Designing a minibinder against the pEK499-p136 HEPN domain-containing protein of Alistipes

Target sequence, possibly one domain of the full protein: MGKTININNLSKEEINSFYDFVCDYELNIKNKYGNYNLNDTKLIAFCATNHIALKNKRSKLPYLFWFSTHQDKRTKINDKAHHLMRHIRNAFAHGLIKKEGKNFTFQDYSTIGTQTMGGHIRCDLFWAMLDLLKHTKL

Starting binder, 79 residues: HSEEEKELEEEIDEVVEEIDSVILRIREIIEKLSGERKAEMEAKLTALTAFFYYSENTKNLEMLKEALKLLKELEKEAQ

The site on the target had three parts. In the middle lay a helical surface formed by Ile44, Cys47, Ala48 and Thr49, followed by His51 and a strand beginning at Ile52. One flank was rich in positive charge, with Lys55, Lys57 and Lys60 near Ser59 and the nonpolar Leu61 and Pro62. The other flank comprised Leu38, Asn39 and Lys80.

The starting binder met this site with two helices. On helix 1, Asp13 and Asp20 formed salt bridges to target Lys57 and Lys55, Leu24 rested against target Lys60 and Leu61, and Arg27 reached target His51. On helix 2, Thr46, Thr49 and Tyr53 covered the middle of the site, Glu56 paired with target Lys55, and Tyr54 and Asn57 met target Asn39.

All structures and binding outcomes here were predicted by computation, and none was measured. Each variant was made from, and compared with, the best design so far, called the parent sequence.

1. Changing binder Arg27 to Gln gave a variant predicted to bind far more weakly than the parent sequence. On helix 1, the arginine had both hydrogen-bonded to target His51 and lain against it, whereas the shorter glutamine kept only the hydrogen bond. The lost packing may have been part of the cost. Arg27 was retained.

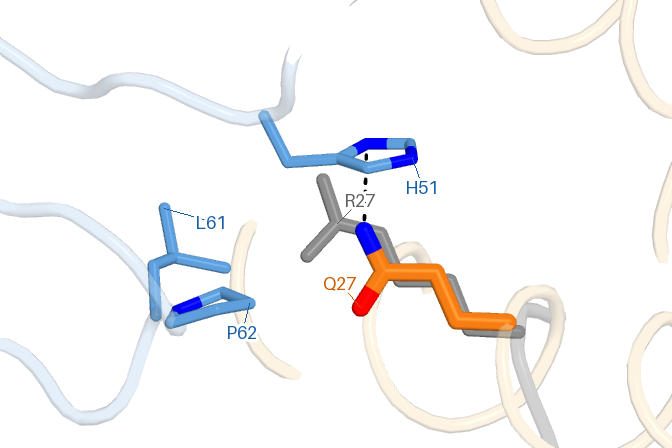
Binder Arg27 to Gln, with the old side chain in gray, the new one in orange, and target His51, Leu61 and Pro62 in blue. The close-ups each come from a single predicted structure, whose polar contacts are dashed; the text counts only contacts that most of the models share.

2. Relative to the parent sequence, a binder with Ser21 to Arg, Thr46 to Arg, Ala50 to Val and Thr58 to Tyr was predicted to bind much worse, and was dropped. It could not be placed reliably on the target, so its contacts were unknown. Binder Thr46 had sat against target Ala48 and Thr49, and Ala50 had grazed target Ile44 and Ala48. Larger side chains may have crowded this meeting of helices, though no single change could be blamed.

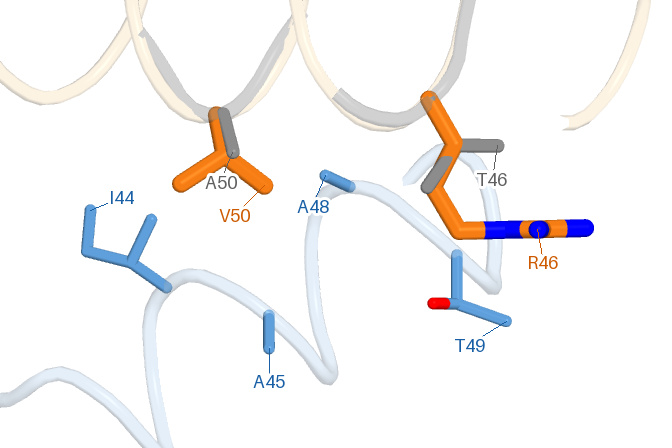
Binder Thr46 to Arg and Ala50 to Val, overlaid on the parent's pose near target Ile44, Ala48 and Thr49.

3. With Asp13 to Glu, Ser21 to Asp, Thr49 to Trp and Asn57 to Thr in place, the binder fell far short of the parent sequence in predicted binding. No dependable complex emerged, and the changes were discarded. Tryptophan may have been too bulky where binder Thr49 had met target Ala48, or threonine may have failed to reproduce the hydrogen bonds from Asn57 to target Asn39 and Lys80.

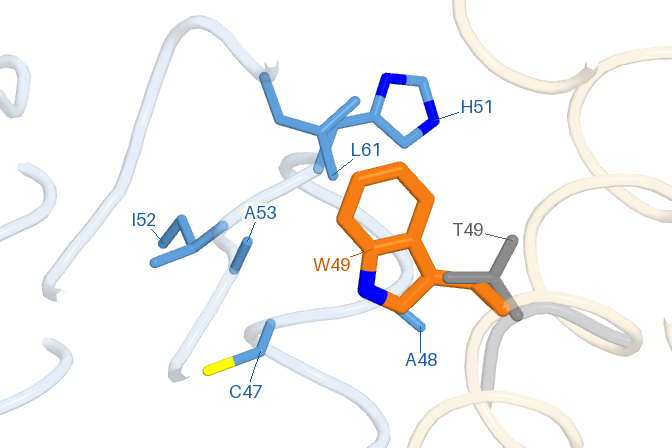
Binder Thr49 to Trp beside target Ala48, His51 and Ile52.

4. Bearing Lys6 to Arg, Arg27 to Trp, Tyr53 to Asn and Thr58 to Ile, the binder was expected to hold the target far less strongly, so the parent sequence stood. Binder Tyr53 had spread across target Cys47, Ala48, Ile52 and Ala53 and hydrogen-bonded to the Ile52 backbone. Asparagine might have been too short to reach that backbone, but with an uncertain bound position and three other changes, this remained a guess.

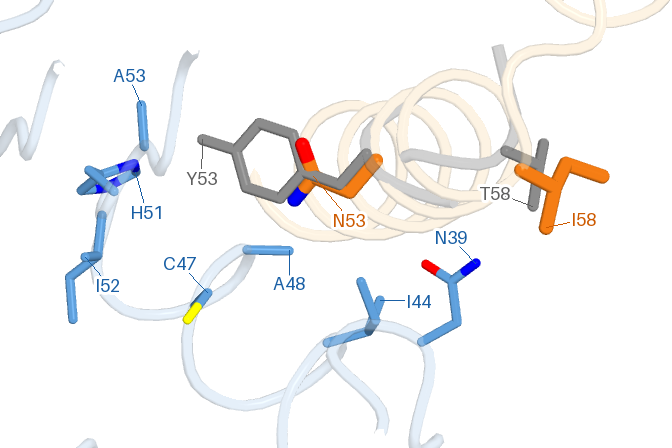
Binder Tyr53 to Asn and Thr58 to Ile, overlaid on the parent's pose near target Asn39, Cys47, Ala48 and Ile52.

5. After Val16 to Ala, the binder was predicted to bind tighter, and this variant became the parent sequence. The valine, on helix 1, had only brushed target Lys55, and alanine made no lasting contact, so the contacts at this position did not explain the gain. Alanine favors a helix more than valine does, and it may also have left more room around the lysine.

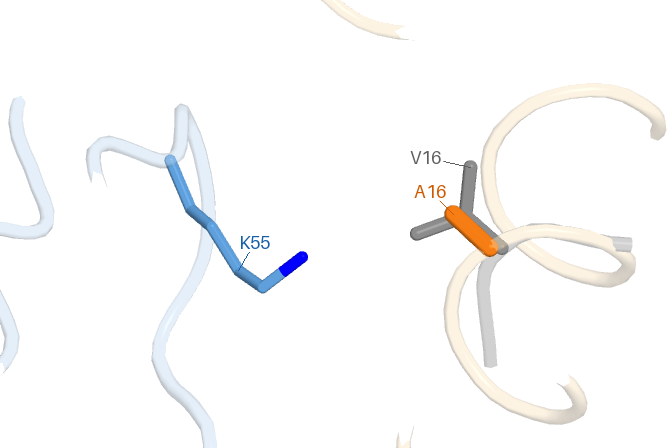
Binder Val16 to Ala next to target Lys55.

6. A variant with Asp20 to Pro, Leu24 to Ala, Tyr54 to Leu and Glu56 to Asp was set against the parent sequence, and its computed binding was far inferior. It had no trustworthy pose and was set aside. Binder Asp20 and Glu56 had both formed salt bridges with target Lys55, and these changes removed one acid and shortened the other. Proline could also have distorted helix 1, while alanine offered less surface to target Leu61.

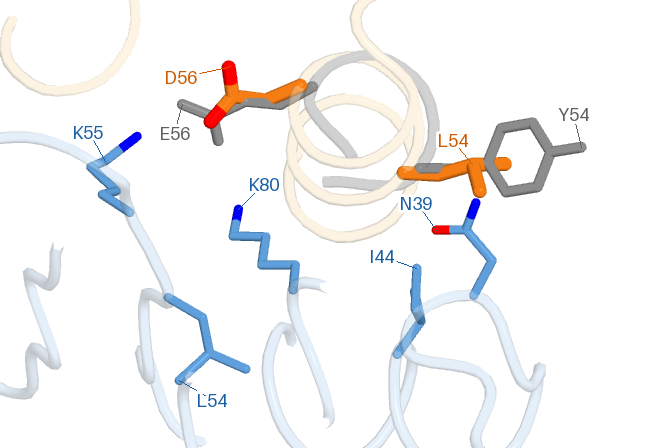
Binder Tyr54 to Leu and Glu56 to Asp, superimposed on the parent's pose with target Asn39, Ile44 and Lys55.

7. The next variant combined Glu18 to Gln, Arg27 to Phe, Leu45 to Asp and Phe52 to Tyr, and was predicted to bind more weakly than the parent sequence. Binder Phe27 still lay against target His51, Asp45 gained a hydrogen bond to that histidine, and Tyr52 gained one to target Lys55, while Gln18 stayed clear of the target. Elsewhere, binder Asp13 and Ser21 picked up polar contacts with target Lys57 and Lys60. These additions did not explain the decline, although polar groups must shed water to form such bonds. The variant was not kept.

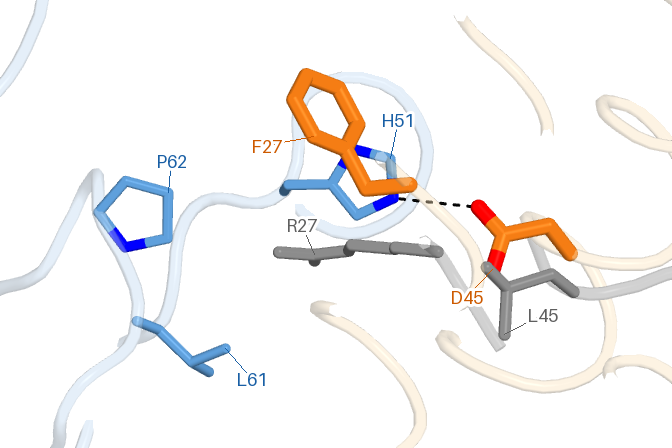
Binder Arg27 to Phe and Leu45 to Asp with target His51, Leu61 and Pro62.

8. Compared with the parent sequence, Arg27 to Tyr alone was expected to bind worse, and it was not adopted. The tyrosine kept the packing against target His51, hydrogen-bonded to it and also reached target Pro62. The contacts therefore gave no clear reason for the result, a reminder that touching more of a target need not improve a prediction.

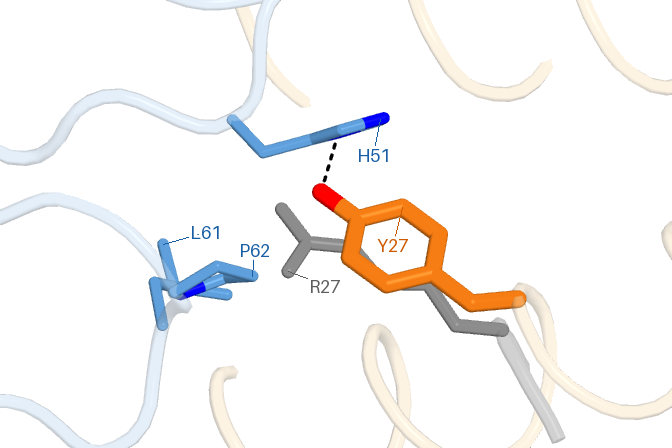
Binder Arg27 to Tyr beside target His51, Leu61 and Pro62.

9. With Glu9 to Gln, Ile23 to Leu, Arg27 to Tyr and Phe52 to Tyr in place, the binder outperformed the parent sequence in predicted binding, and all four changes were carried forward. Binder Leu23 reached target Leu61, which the isoleucine had not steadily touched, and Tyr27 lay against target His51 and Pro62. Tyr52 turned a glancing contact with target Lys55 into a hydrogen bond. Gln9 made no steady contact, and the salt bridge from binder Asp13 to target Lys57 returned. Since Tyr27 alone had been unfavorable, the gain presumably depended on its companions, perhaps through Leu23 and Tyr27 covering the nonpolar patch together.

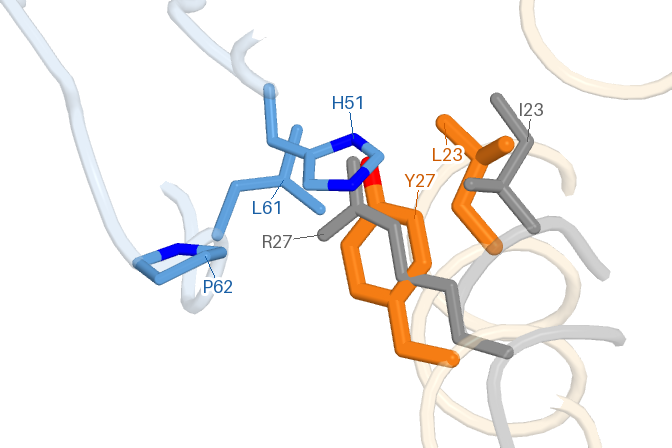
Binder Arg27 to Tyr and Ile23 to Leu with target His51, Leu61 and Pro62.

10. Carrying Asp13 to Pro, Ala16 to Glu, Leu24 to Glu and Tyr54 to Met, the binder was modelled as binding far less strongly, and was rejected. Pro13 lost the salt bridge to target Lys57, although binder Glu17 took it over, and Glu16 found no partner. Glu24 hydrogen-bonded to the backbone of target Lys60 but left Leu61, while Met54 lay against target Ile44 instead of Asn39. Binder Asp20 also lost its contacts with target Ser59 and Leu61, suggesting that helix 1 sat less well against this loop.

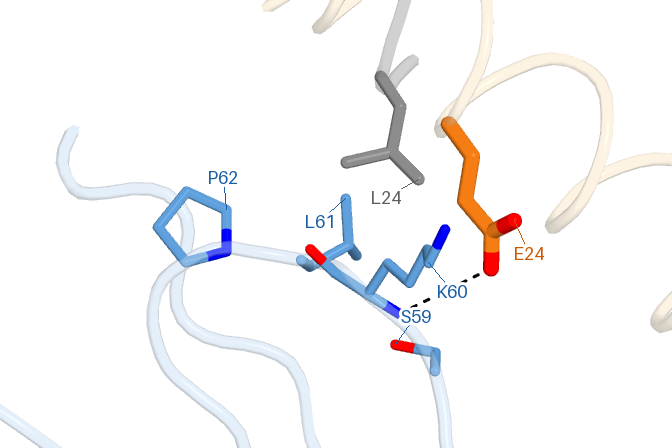
Binder Leu24 to Glu by target Ser59, Lys60, Leu61 and Pro62.

11. After Glu56 to Tyr, the binder was predicted to bind more loosely, so the glutamate stayed. The tyrosine, on helix 2, still rested on target Lys55 and added hydrogen bonds to the side chain and backbone of target Asn56, but it could not form the salt bridge. Because this change was made alone, it suggested that pairing with the lysine's charge was worth more than the neutral bonds gained.

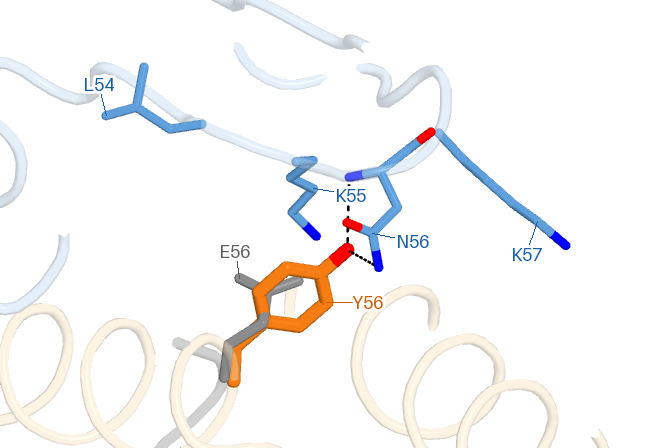
Binder Glu56 to Tyr alongside target Lys55 and Asn56.

12. When the Thr49 to Leu variant was set against the parent sequence, its predicted binding was about the same. The binder's threonine had touched target Ala48, and leucine kept that contact while extending to target His51. This helix 2 position apparently tolerated a moderately larger, nonpolar side chain without profiting from it, and the threonine was retained.

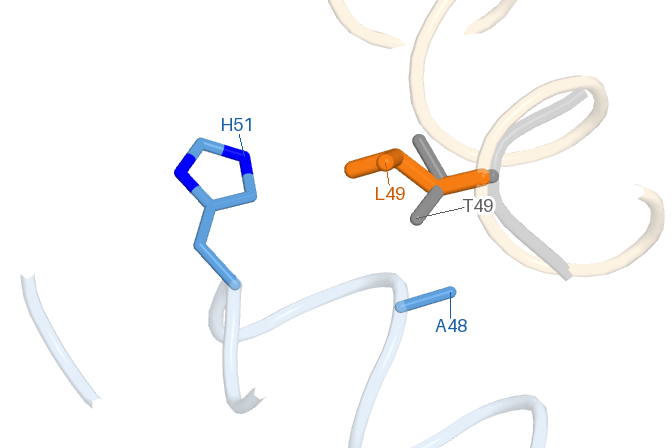
Binder Thr49 to Leu near target Ala48 and His51.

13. Asp13 to Pro, Asp20 to Glu, Thr49 to Gln and Tyr54 to Ile were evaluated together, and this binder was predicted to bind far more weakly than the parent sequence. Its placement was unresolved, and it went no further. Binder Asp20 had engaged target Lys55, Ser59 and Leu61 at once, an arrangement that the longer glutamate might not fit. Proline at position 13, which removed an acid facing target Lys57 and could disrupt helix 1, was an equally plausible cause.

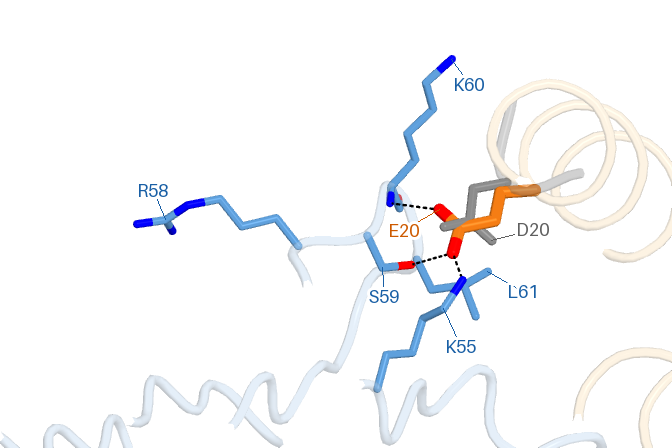
Binder Asp20 to Glu among target Lys55, Ser59 and Leu61.

14. Relative to the parent sequence, a binder with Lys6 to Arg, Tyr53 to Gln, Tyr54 to Val and Thr58 to Asp was predicted to bind better, and it became the new parent. Gln53 gave up the tyrosine's broad packing but preserved the hydrogen bond to the backbone of target Ile52, so the ring was dispensable in this setting. Val54 lay against target Ile44 as well as Asn39, and Asp58 hydrogen-bonded to target Asn39, which threonine had only skimmed. Binder Asn57 gained a backbone hydrogen bond with target Lys80, while Arg6 stayed off the interface. A closer fit on this flank may have produced the gain, though no change was isolated.

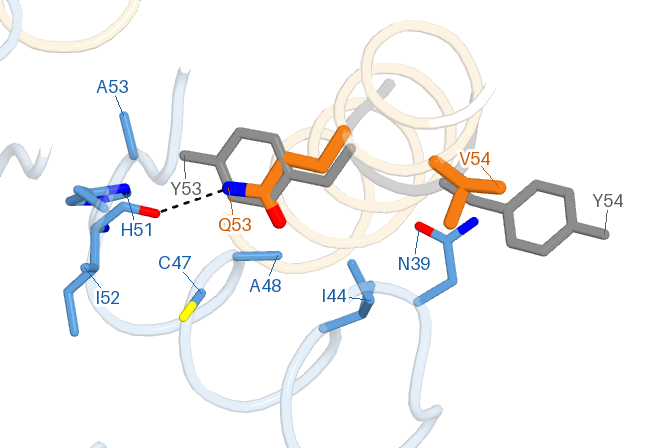
Binder Tyr53 to Gln and Tyr54 to Val with target Asn39, Ile44, Ala48 and Ile52.

15. With Gln9 to Val, Leu24 to Gly, Val54 to Ala and Glu56 to Trp in place, the binder greatly underperformed the parent sequence in computed binding and was discarded. No convincing bound arrangement was found. The changes removed the leucine that had covered target Lys60 and Leu61, trimmed the valine beside target Asn39 and Ile44, and took an acid away from target Lys55. Any of these could have contributed.

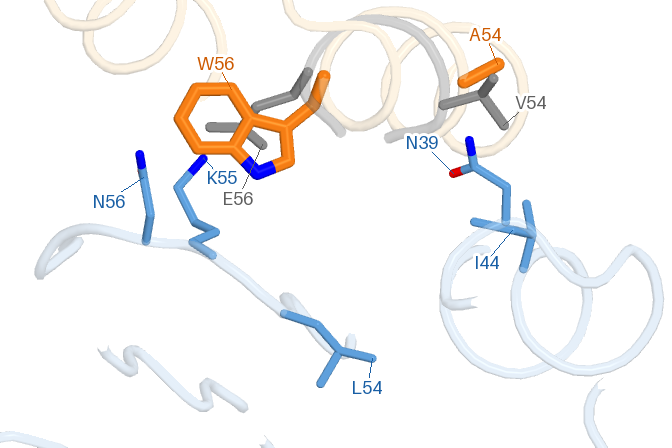
Binder Val54 to Ala and Glu56 to Trp, overlaid on the parent's pose near target Asn39, Ile44 and Lys55.

16. Bearing Ala16 to Pro, Leu45 to Ala, Asn57 to Arg and Lys59 to Leu, the binder was expected to bind much less strongly, leaving the parent sequence unchanged. The modelled complex was too uncertain to read. Binder Asn57 had nestled against target Leu38 and Asn39, and a long, positive arginine may have fitted poorly there, close to target Lys80. Proline within helix 1 was another likely liability.

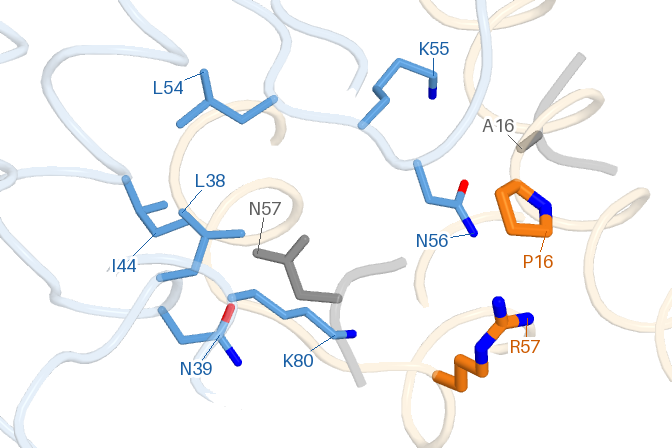
Binder Asn57 to Arg and Ala16 to Pro, superimposed on the parent's pose with target Leu38, Asn39, Lys55 and Lys80.

17. After Ala16 to Glu, Asp20 to Glu, Tyr27 to Val and Asp58 to Leu, the binder was predicted to bind far more loosely. It lacked a reliable pose and was not kept. Valine probably could not span target His51 and Pro62 as Tyr27 had, and a leucine side chain could not replace the hydrogen bond from Asp58 to target Asn39. The effect of lengthening Asp20 was again entangled with other changes.

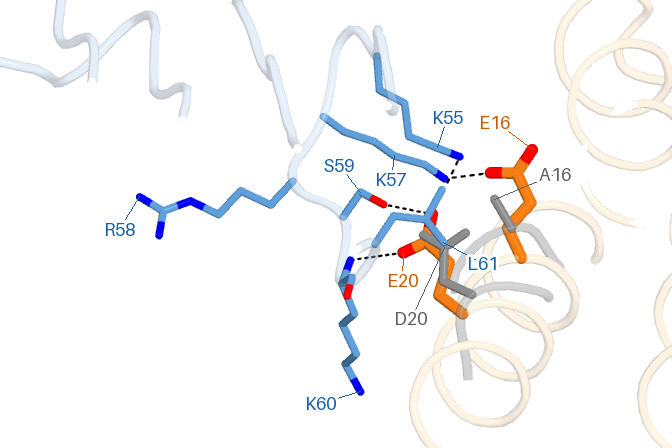
Binder Asp20 to Glu and Ala16 to Glu near target Lys55, Lys57, Ser59 and Leu61.

18. A variant with Ala16 to Ser, Asp20 to Ser, Leu45 to Phe and Glu56 to Phe was compared with the parent sequence, and its predicted binding was far inferior. It could not be positioned with confidence and was dropped. Both acids that had paired with target Lys55 were gone, which fitted the view that this lysine was an anchor, without proving it.

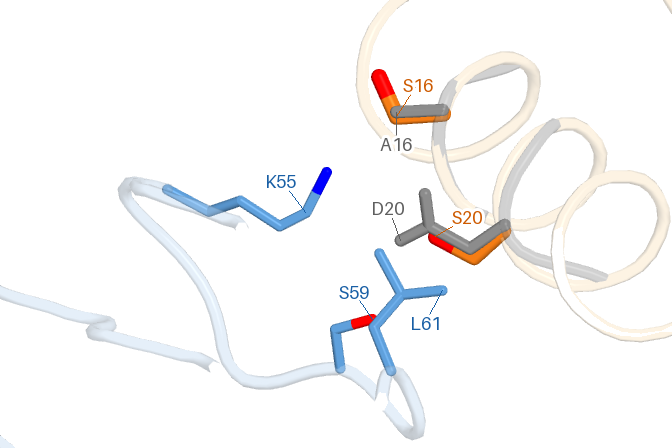
Binder Asp20 to Ser and Ala16 to Ser, overlaid on the parent's pose beside target Lys55, Ser59 and Leu61.

19. Ala50 to Val, Val54 to Ala, Asp58 to Glu and Lys59 to Ala together gave a binder predicted to bind far more weakly than the parent sequence, which was retained. Val50 now pressed against target Ile44, but Ala54 lost that residue and scarcely reached target Asn39. Glu58 lacked the aspartate's hydrogen bond to the same asparagine, and loop position 59 remained out of contact. Binder Thr46 and Asn57 also lost their packing against target Ala48 and Leu38, respectively, suggesting that helix 2 had become less well seated.

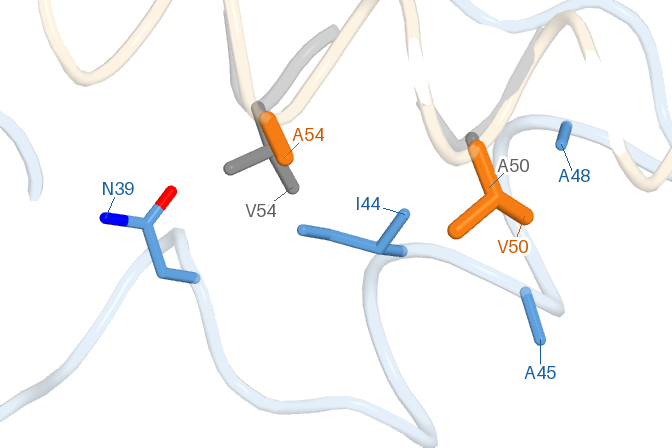
Binder Ala50 to Val and Val54 to Ala with target Asn39, Ile44 and Ala48.

The best design overall was variant 14, which had a confidently modelled interface and was predicted to bind far better than the starting binder. It combined Val16 to Ala from variant 5; Glu9 to Gln, Ile23 to Leu, Arg27 to Tyr and Phe52 to Tyr from variant 9; and its own Lys6 to Arg, Tyr53 to Gln, Tyr54 to Val and Thr58 to Asp.

Final binder sequence: HSEEERELQEEIDEVAEEIDSVLLRIYEIIEKLSGERKAEMEAKLTALTAFYQVSENDKNLEMLKEALKLLKELEKEAQ

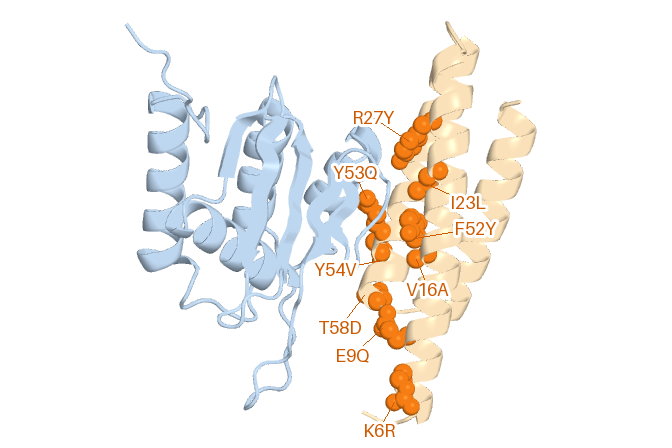
The whole final complex, with the target in pale blue, the binder in pale orange and the side chains that differ from the start as orange spheres.

On the target's positive flank, the predictions favored acidic partners: binder Asp20 and Glu56 for target Lys55, supported by a hydrogen bond from Tyr52, and binder Asp13 for target Lys57. Only Glu56 among these was tested alone. Next to the charges, they favored nonpolar and aromatic cover, with binder Leu23 and Leu24 on target Leu61 and Tyr27 across target His51 and Pro62, although that tyrosine was favored only in combination with other changes.

Along helix 2, the favored binder placed compact side chains, Thr46, Thr49, Ala50 and Val54, against the target's helix. Its Gln53 had the reach to hydrogen-bond to the backbone of target Ile52, and the short polar Asn57 and Asp58 both bonded to target Asn39.

The predictions argued against trading the Glu56 salt bridge for neutral contacts and against giving up packing at binder position 27. Less directly, since these changes came in groups, they disfavored proline in helix 1, replacement of Asp20, Leu24 or Asn57, and added bulk at binder positions 46 and 50. Extra contacts alone did not ensure better predicted binding, and the favored design instead matched charge, size and reach to each part of the site.